Biochemist: The target is uridylate kinase from Rhodospirillum rubrum: MSEDQPHANGAYYRRVLLKLSGEGLLGNKEFGLDLEMVDRVAGEVKAAHDRGIQVCLVIGGGNIFRGISTAAKGMDRTSADYMGMLATVMNALAVQNALEKRGVQTRVQSAIPMSMVCEPYIRRRAIRHMEKGRVVIFAAGTGNPFFTTDTAAALRAVEMNCDAILKATQVDGVYSADPNKVPDAVRFESLTFTDVLTRDLRVMDTSAIALARDNNIPIVVFSLHTPGALADVLDRRGRFTEILCDSHQE

The starting minibinder is: MSELVKRVVEKTGLDEDVAEMFLEQVEEVPALVAKDEDERDEMIKAFAEPLIELIQKAKEEEENN

In silico complex, binder last:
Amino acid sequence: MSEDQPHANGAYYRRVLLKLSGEGLLGNKEFGLDLEMVDRVAGEVKAAHDRGIQVCLVIGGGNIFRGISTAAKGMDRTSADYMGMLATVMNALAVQNALEKRGVQTRVQSAIPMSMVCEPYIRRRAIRHMEKGRVVIFAAGTGNPFFTTDTAAALRAVEMNCDAILKATQVDGVYSADPNKVPDAVRFESLTFTDVLTRDLRVMDTSAIALARDNNIPIVVFSLHTPGALADVLDRRGRFTEILCDSHQE
Amino acid sequence: MSELVKRVVEKTGLDEDVAEMFLEQVEEVPALVAKDEDERDEMIKAFAEPLIELIQKAKEEEENN
């Protein structure tokens, strides 16, 4: 069988966590789910999974809840956070459906017990699923208000012993300034966590950054706009920024 | 889904527009994955119950604070 992928896959990455914003599921809609975009995301995940890489995901809920929060001005923070968590369960089930249609066995685990629609989050079971060739999607964040989905992603990545957090954003890396406003903005190829904090670069919230740094888990920032982008990042190709622990020298 | 919206508002005190918008979005996924209309309706209720419980919990914690 072919060994024609000398730099592919599990030689560099064995297990990764993919963080997606809920807005990545919108397509051209203002609110909700674009099924074509959901299917496109599933295709990217399938390509990575087919290479033998263990993939788990955390998906935000902004595509669903942000529109509601406009109408809900003045809602207490705890209620809003719980509704956002439930929104992430909806997004997880949609992506699971798309992956299953593509032949990828997928499990959703929720930090909030919702046994009628998915499994509860159980660390050992999630690891077992991935070892058996299933994709796992973690939903409902940490199950506690006041934490972001980015912080939940960092936590799950630590708990799964992931090699990296792959954060898909609208832009293909971390830039010196907003590249949509500053034509001369430069994409960093690599940064340390200290660089991110001292330059106040808006990659993830501070809690998420600290958790990744303290547990030596790199964060890779890239964009899913181009077909094959996830596979390219896993092969260490294409456009991305890698954020490394301070102890990793050059 | 008018009756479910009314029940959620009654149990949680959420603004009716908020409850309606949320439950309309909750409907999208069951419509996608459910095998028939009965399963779709059961899944919608499976989101409504945690919504009620969690919002009630949040409001009780706010009142005690």
């Amino acid at each position: 069988m072919s060994e024609d992928q000398p730099h592919a896959n599990g030689a560099y990455y064995r297990r990764v966590l993919l963080k997606l914003s809920g807005e990545g599921l919108l397509g051209n809609k203002e609110f909700g789910l674009d099924l074509e975009m959901v299917d496109r995301v599933a295709g990217e995940v399938k390509a990575a999974h087919d290479r033998g890489i263990q993939v788990c995901l955390v998906i935000g809920g902004g595509n669903i809840f942000r529109g509601i929060s406009t109408a809900a001005k003045g809602m207490d923070r705890t209620s809003a956070d719980y509704m956002g968590m439930l929104a992430t369960v909806m997004n997880a089930l949609a992506v699971q459906n798309a992956l299953e249609k593509r032949g990828v066995q997928t499990r959703v685990q929720s930090a909030i017990p919702m046994s009628m629609v998915c499994e509860p989050y159980i660390r050992r079971r999630a690891i077992r699923h991935m070892e058996k060739g299933r994709v796992v999607i973690f939903a409902a964040g940490t199950g506690n208000p006041f934490f972001t989905t980015d912080t939940a992603a960092a936590l799950r990545a630590v708990e799964m012993n992931c090699d990296a957090i792959l954060k898909a954003t609208q832009v293909d890396g971390v830039y010196s300034a907003d590249p949509n406003k500053v034509p001369d903005a430069v994409r960093f190829e690599s940064l340390t966590f200290t660089d991110v904090l001292t330059r106040d670069l808006r990659v993830m919230d501070t809690s998420a950054i600290a958790l990744a740094r303290d547990n030596n888990i790199p964060i890779v920032v890239f964009s899913l706009h181009t077909p094959g982008a996830l596979a390219d990042v896993l092969d260490r190709r294409g456009r991305f920024t890698e954020i490394l622990c301070d102890s990793h020298q050059e | 889904m008018s009756e479910l919206v009314k029940r959620v508002v009654e149990k949680t005190g959420l603004d009716e527009d908020v409850a309606e918008m949320f439950l309309e979005q909750v409907e999208e996924v069951p419509a996608l994955v459910a095998k028939d209309e009965d399963e779709r309706d059961e899944m919608i209720k499976a989101f409504a119950e945690p919504l009620i419980e969690l919002i009630q919990k949040a409001k009780e914690e706010e009142e005690n604070n």

How does it sit?

Structural biologist: Its second and third helices cover a largely hydrophobic patch, with binder Phe22 and Phe47 against target residues including Met83, Leu86, Met90 and Leu93. Every structure and outcome here is a computed prediction, plausible but unconfirmed by measurement.

Biochemist: What does p.Val26Ala + p.Met43Lys + p.Glu61Met do to the binder?

Structural biologist: Val26 touches target Met90, Met43 touches target Val117, and Glu61 has no steady partner. The mutant is predicted to be probably harmful. Both contacts persist and Met61 grazes target Thr78 and Tyr82, so the cause is unclear.

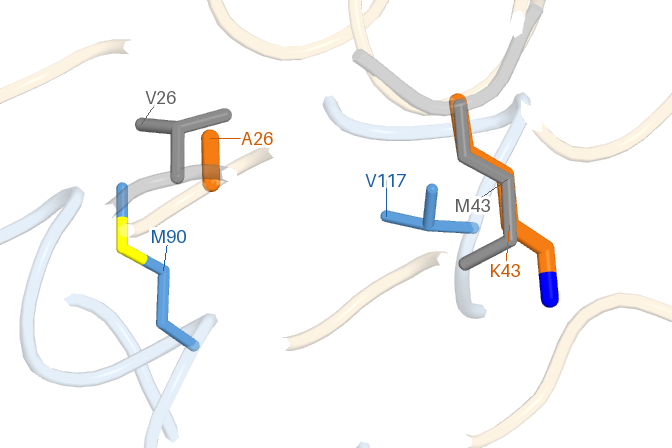
Swaps p.Met43Lys + p.Val26Ala by target Met90 and Val117, with old side chains gray, new ones orange and target residues blue. Only one of the repeated predictions is pictured each time, with dashes for its possible hydrogen bonds; only those that persist from model to model count as bonds in the text.

Biochemist: And p.Gln25Glu + p.Leu54Ile + p.Gln56Lys?

Structural biologist: Gln25 meets target Phe31 and Ile64, Leu54 meets target Tyr82 and Ile112, and Gln56 is free. This is predicted to be very harmful. Those contacts remain, but Glu25 may pay for placing charge against hydrophobic residues.

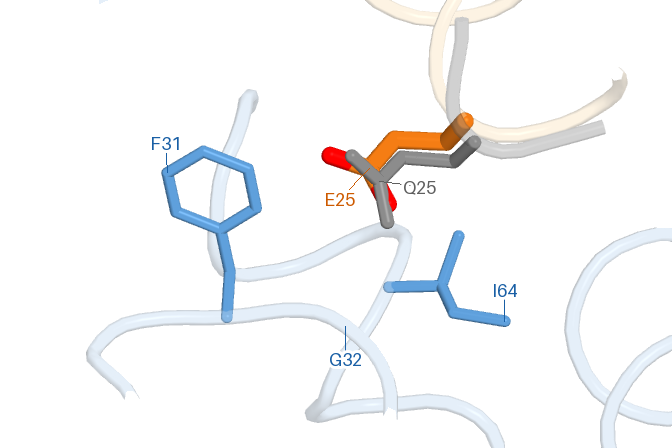
Swap p.Gln25Glu by target Phe31 and Ile64.

Biochemist: What about p.Val26Tyr + p.Glu28Val + p.Glu62Gln?

Structural biologist: Val26 touches target Met90, Glu28 pairs with target Lys29, and Glu62 sits near the like-charged target Asp76. The set is predicted to be harmful. Gln62 hydrogen-bonds to Asp76, but the salt bridge goes and binder Phe47 loses target Val89 and Met90, perhaps crowded by Tyr26.

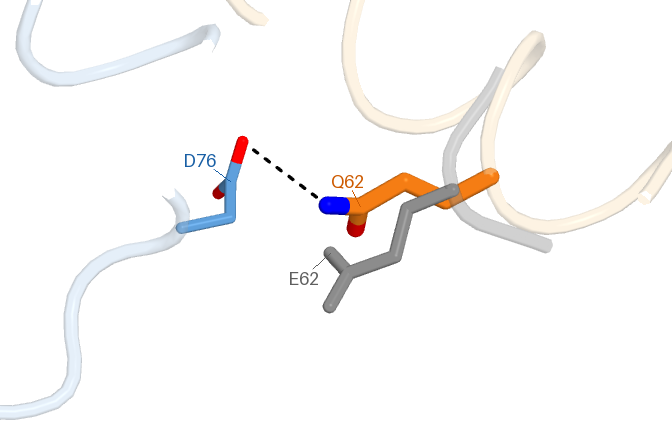
Swap p.Glu62Gln by target Asp76.

Biochemist: And p.Phe22Gly + p.Gln25Phe + p.Leu54Tyr?

Structural biologist: Phe22 nestles among target Ile68, Met83, Leu86 and Met90, while Gln25 and Leu54 cover the patch's flanks. Replacing them is predicted to be very harmful. No reliable pose emerges, possibly because glycine removes an anchor and loosens the helix.

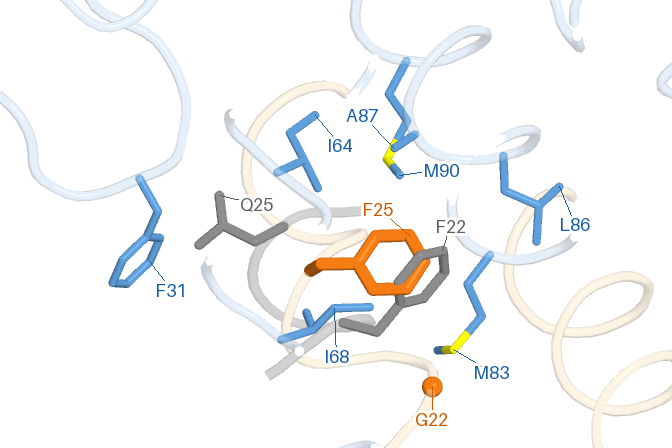
Swaps p.Gln25Phe + p.Phe22Gly with target Phe31, Ile64, Met83 and Met90.

Biochemist: How about p.Phe22Leu + p.Phe47Met?

Structural biologist: Phe47 shares target Met90 with Phe22 and also reaches target Val89, Leu93 and Met114. The pair is predicted to be very harmful. Leu22 loses target Leu86 and Met90, and Met47 trades Leu93 for target Val117, suggesting that rings fill this surface better.

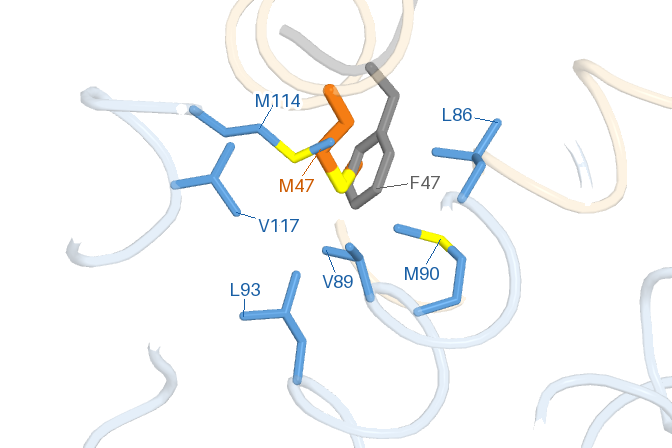
Swap p.Phe47Met among target Val89, Met90, Leu93 and Met114.

Biochemist: And p.Met21Tyr + p.Pro50Lys + p.Glu62Lys?

Structural biologist: The old residues touch target Ile68, Met114 and Asp76, respectively. This mutant is predicted to be helpful and becomes the current lead. Tyr21 adds target Phe31 and Gly67, and Lys50 adds target Leu86 and Ile112. They hydrogen-bond to the target backbone at Ile64 and Pro113, respectively, while Lys62 removes a like-charge pairing. Any of these could contribute.

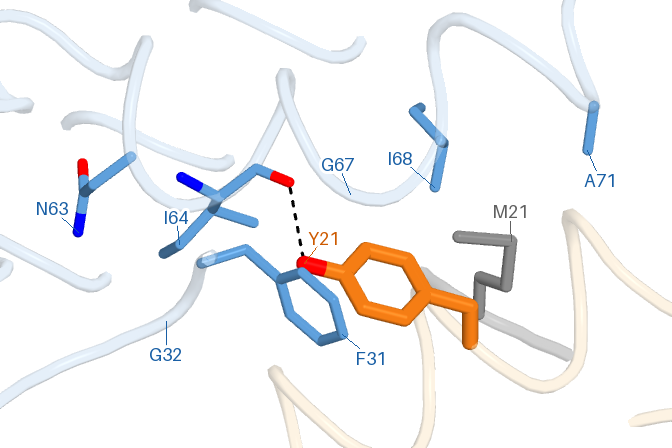
Swap p.Met21Tyr by target Phe31, Ile64, Gly67 and Ile68.

Biochemist: On that lead, p.Phe47Met + p.Leu54Ile + p.Ala58Ile?

Structural biologist: Phe47 fills the central patch, Leu54 touches target Tyr82, Leu86 and Ile112, and Ala58 meets target Thr78, Ser79 and Tyr82. The change is predicted to be very harmful. Ile58 keeps its partners, but Ile54 loses Ile112 and Met47 holds only target Met90 and Met114, probably the greater cost.

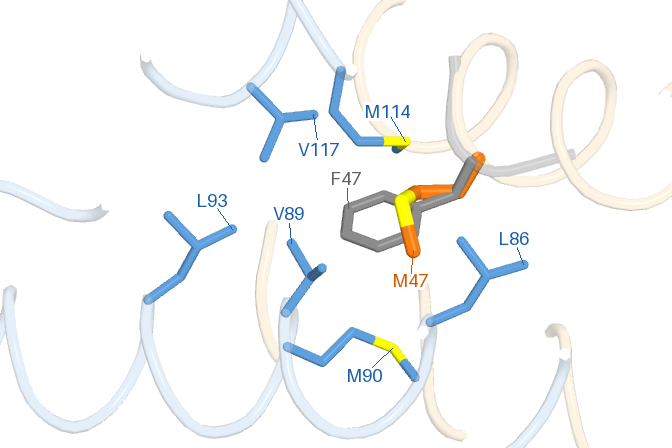
Swap p.Phe47Met among target Met90, Leu93, Met114 and Val117.

Biochemist: What of p.Tyr21Glu + p.Met43Ala + p.Leu54Ile?

Structural biologist: Tyr21 bonds to target Ile64, Met43 grazes target Leu93 and Met116, and Leu54 reaches target Ile112. These swaps are predicted to be harmful. The bond and the Ile112 contact vanish, and Ala43 only brushes target Val117, so small losses may add up.

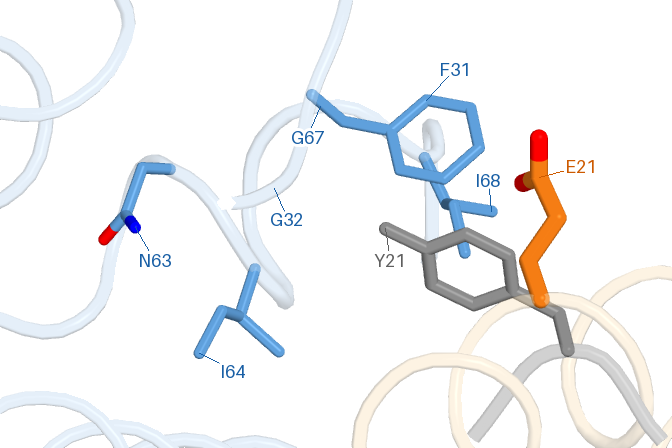
Swap p.Tyr21Glu by target Phe31, Ile64 and Ile68.

Biochemist: And p.Tyr21Phe + p.Val26Ala + p.Lys50Pro?

Structural biologist: Tyr21 and Lys50 bond to the target backbone, and Val26 touches target Met90. The combination is predicted to be harmful. Much of the packing survives, but neither phenylalanine nor proline can make those hydrogen bonds, which may explain it.

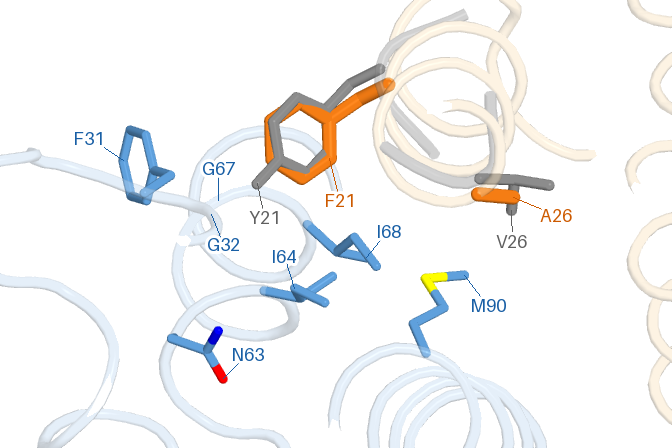
Swaps p.Tyr21Phe + p.Val26Ala by target Phe31, Ile64 and Met90.

Biochemist: How does p.Tyr21Asp + p.Leu54Ile fare?

Structural biologist: Tyr21 covers target Phe31, Gly67 and Ile68, and Leu54 covers target Tyr82, Leu86 and Ile112. The pair is predicted to be harmless, without gain, so the lead stays. Ile54 keeps those partners, and Asp21 bonds to the backbone of target Ser69, perhaps compensating for the ring.

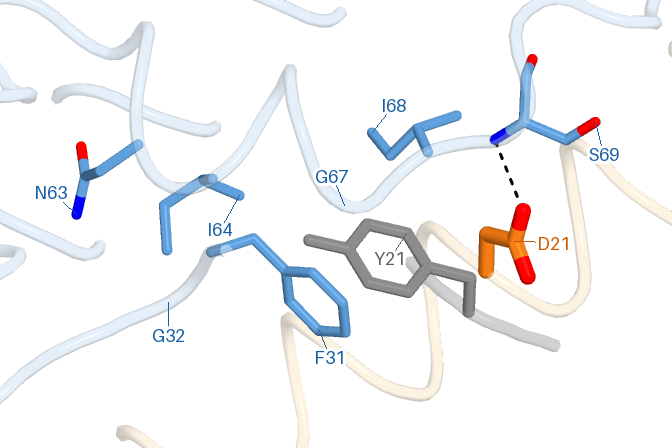
Swap p.Tyr21Asp by target Ile68 and Ser69.

Biochemist: And p.Tyr21Glu + p.Leu32Pro + p.Lys50Tyr?

Structural biologist: Tyr21 and Lys50 make their backbone bonds, and Leu32 touches target Leu35 and Ala94. The predicted effect is neutral. Glu21 loses its bond, Pro32 shifts to target Asn97 and Lys101, and Tyr50 bonds to the target backbone at Ser115 and Met116, plausibly standing in for lysine.

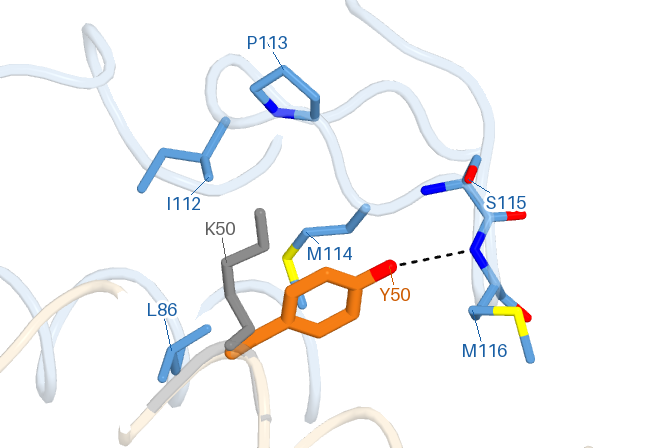
Swap p.Lys50Tyr by target Met114, Ser115 and Met116.

Biochemist: What about p.Tyr21Gln + p.Leu32Asn + p.Lys50Ala?

Structural biologist: Starting from those same contacts, this mutant is predicted to be harmful. Asn32 gains a backbone hydrogen bond with target Asn97, but Gln21 keeps only target Ile68, and Ala50 loses target Ile112 and Pro113. Alanine is probably too short for that loop.

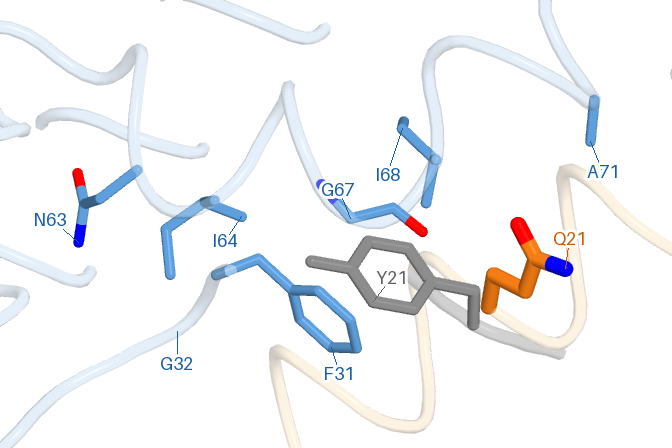
Swap p.Tyr21Gln by target Phe31, Ile64 and Ile68.

Biochemist: And p.Phe22Val + p.Ala58Tyr + p.Lys62Phe?

Structural biologist: Phe22 rests on target Met83, Leu86 and Met90, Ala58 lies by target Thr78, and Lys62 grazes target Asp76. Together the swaps are predicted to be harmful. Tyr58 hydrogen-bonds to Thr78, but Phe62 finds no steady partner and Val22 loses Leu86 and Met90, the likely cost.

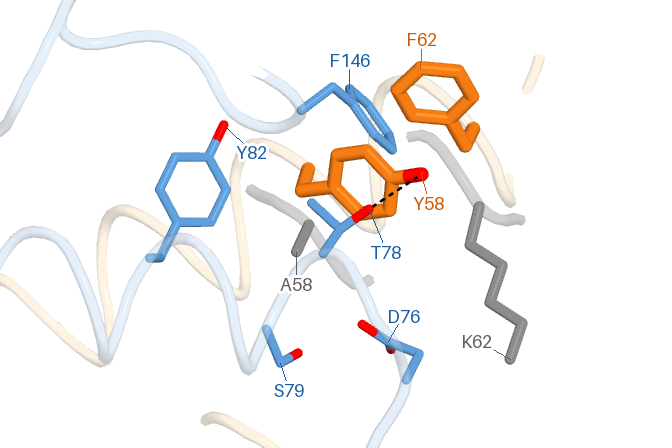
Swaps p.Ala58Tyr + p.Lys62Phe by target Asp76, Thr78 and Tyr82.

Biochemist: How about p.Val26Ala + p.Glu61Met?

Structural biologist: Val26 touches target Met90, and Glu61 skims target Thr78. This is predicted to be slightly helpful, and both swaps join the current lead. Ala26 eases off Met90, while Met61 settles on Thr78 and binder Val18 gains target Met83, which may supply the small benefit.

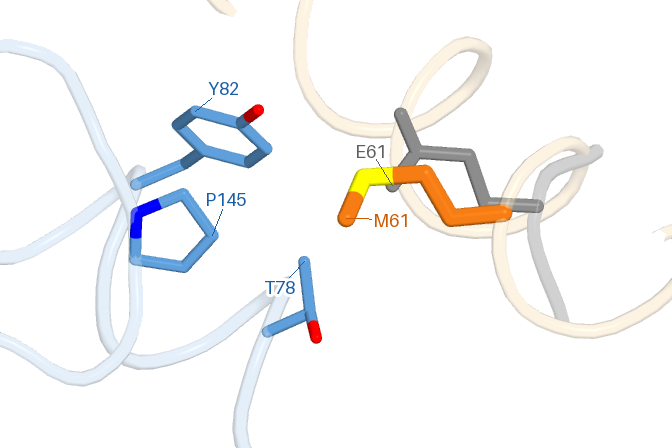
Swap p.Glu61Met by target Thr78, Tyr82 and Pro145.

Biochemist: And p.Tyr21His + p.Val33Thr + p.Ile55Tyr?

Structural biologist: Tyr21 bonds to target Ile64, Val33 touches target Asn97, and Ile55 meets target Ser79 and Met83. The mutant is predicted to be harmless but no better. The replacements preserve those interactions, probably why little changes.

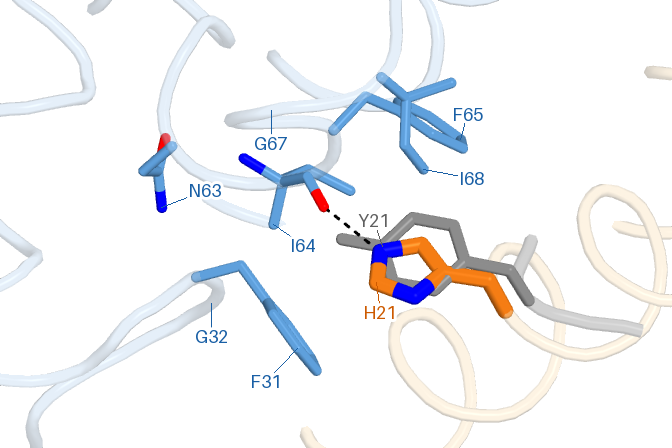
Swap p.Tyr21His by target Phe31, Ile64 and Phe65.

Biochemist: What of p.Pro30Ala + p.Glu37Asp + p.Met43Lys?

Structural biologist: Only Met43 has a steady partner, target Val117. The trio is predicted to be helpful and enters the current lead. Lys43 hydrogen-bonds to the backbone of target Met116, while Ala30 and Asp37 stay off the target. The bond may help, as may removing a helix proline. Lys43 lacked that bond in the first mutant, so context seems to matter.

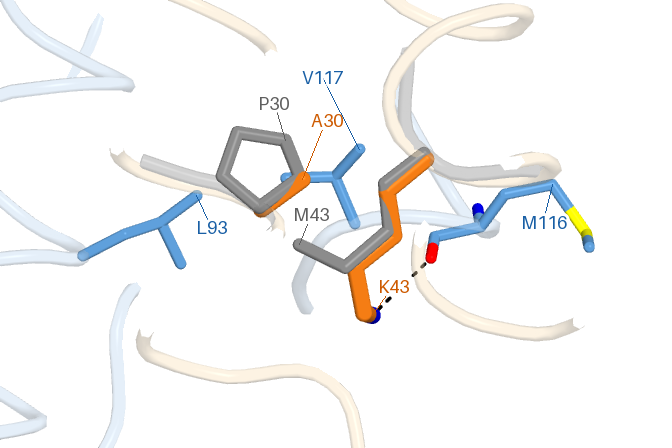
Swaps p.Met43Lys + p.Pro30Ala with target Leu93, Met116 and Val117.

Biochemist: And p.Tyr21Leu + p.Leu51Val?

Structural biologist: Tyr21 spans target Phe31, Ile64, Gly67 and Ile68, and Leu51 touches target Met83 and Leu86. The pair is predicted to be neutral. Val51 keeps both partners and Leu21 keeps Phe31 and Ile68, suggesting tyrosine's hydrogen bond is dispensable.

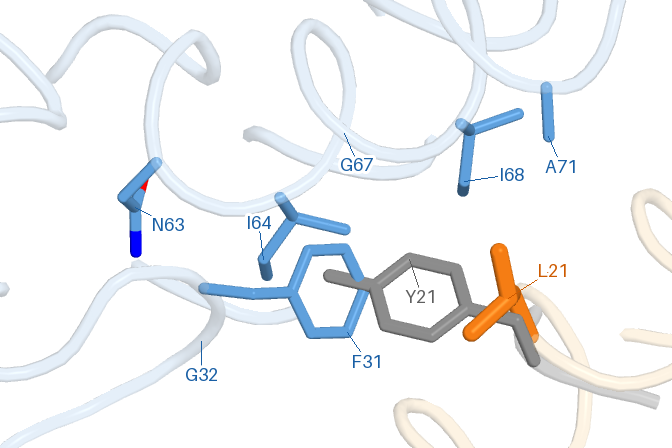
Swap p.Tyr21Leu by target Phe31 and Ile68.

Biochemist: How about p.Leu51Trp + p.Ile55Leu?

Structural biologist: Leu51 lies on target Met83 and Leu86, and Ile55 on target Ser79. These swaps are predicted to be harmless, leaving the lead unchanged. Trp51 keeps its partners and Leu55 adds Met83, but binder Phe22 loses it, so the effects may cancel.

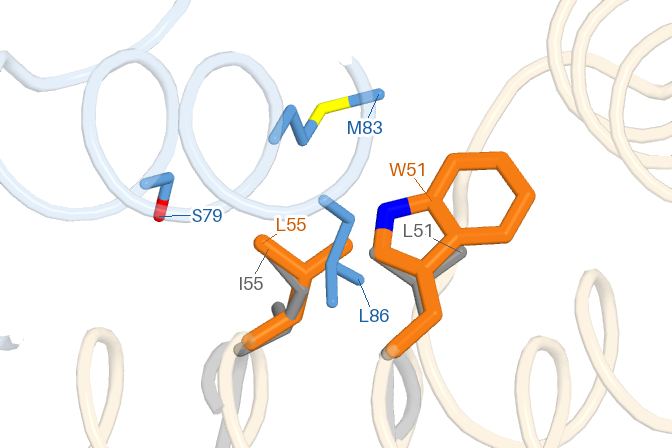
Swaps p.Leu51Trp + p.Ile55Leu by target Ser79, Met83 and Leu86.

Biochemist: Which design is best overall?

Structural biologist: The current lead, predicted to be far better than the start, carries p.Met21Tyr + p.Val26Ala + p.Pro30Ala + p.Glu37Asp + p.Met43Lys + p.Pro50Lys + p.Glu61Met + p.Glu62Lys: MSELVKRVVEKTGLDEDVAEYFLEQAEEVAALVAKDDDERDEKIKAFAEKLIELIQKAKEMKENN

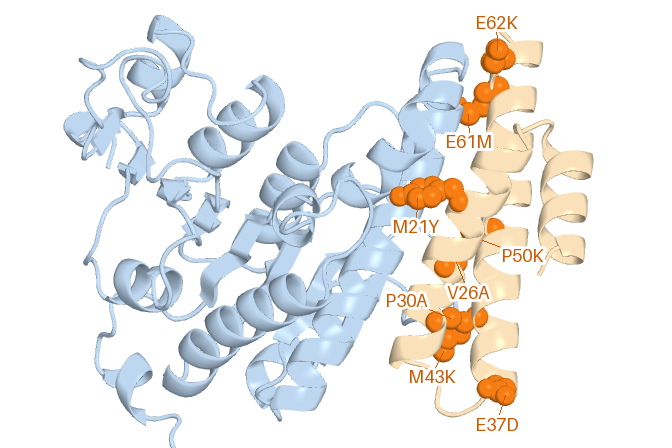
The final complex, with the target pale blue, the binder pale orange and changed side chains as orange spheres.

Biochemist: So what does this target want?

Structural biologist: The predictions favor binder Phe22 and Phe47 on the hydrophobic patch around target Met90. Every mutant replacing either fares worse, though always alongside other swaps. They also favor long side chains at binder positions 43 and 50 that hydrogen-bond to the target backbone between Pro113 and Met116.

Binder positions 51, 54 and 55 supply hydrophobic packing, with room for different sizes at 51 and 55. Tyrosine suits position 21, although several replacements are tolerated in some combinations. Likely things to avoid are smaller residues at 22 and 47, proline or alanine at 50, and negative charge at 25 or beside target Asp76.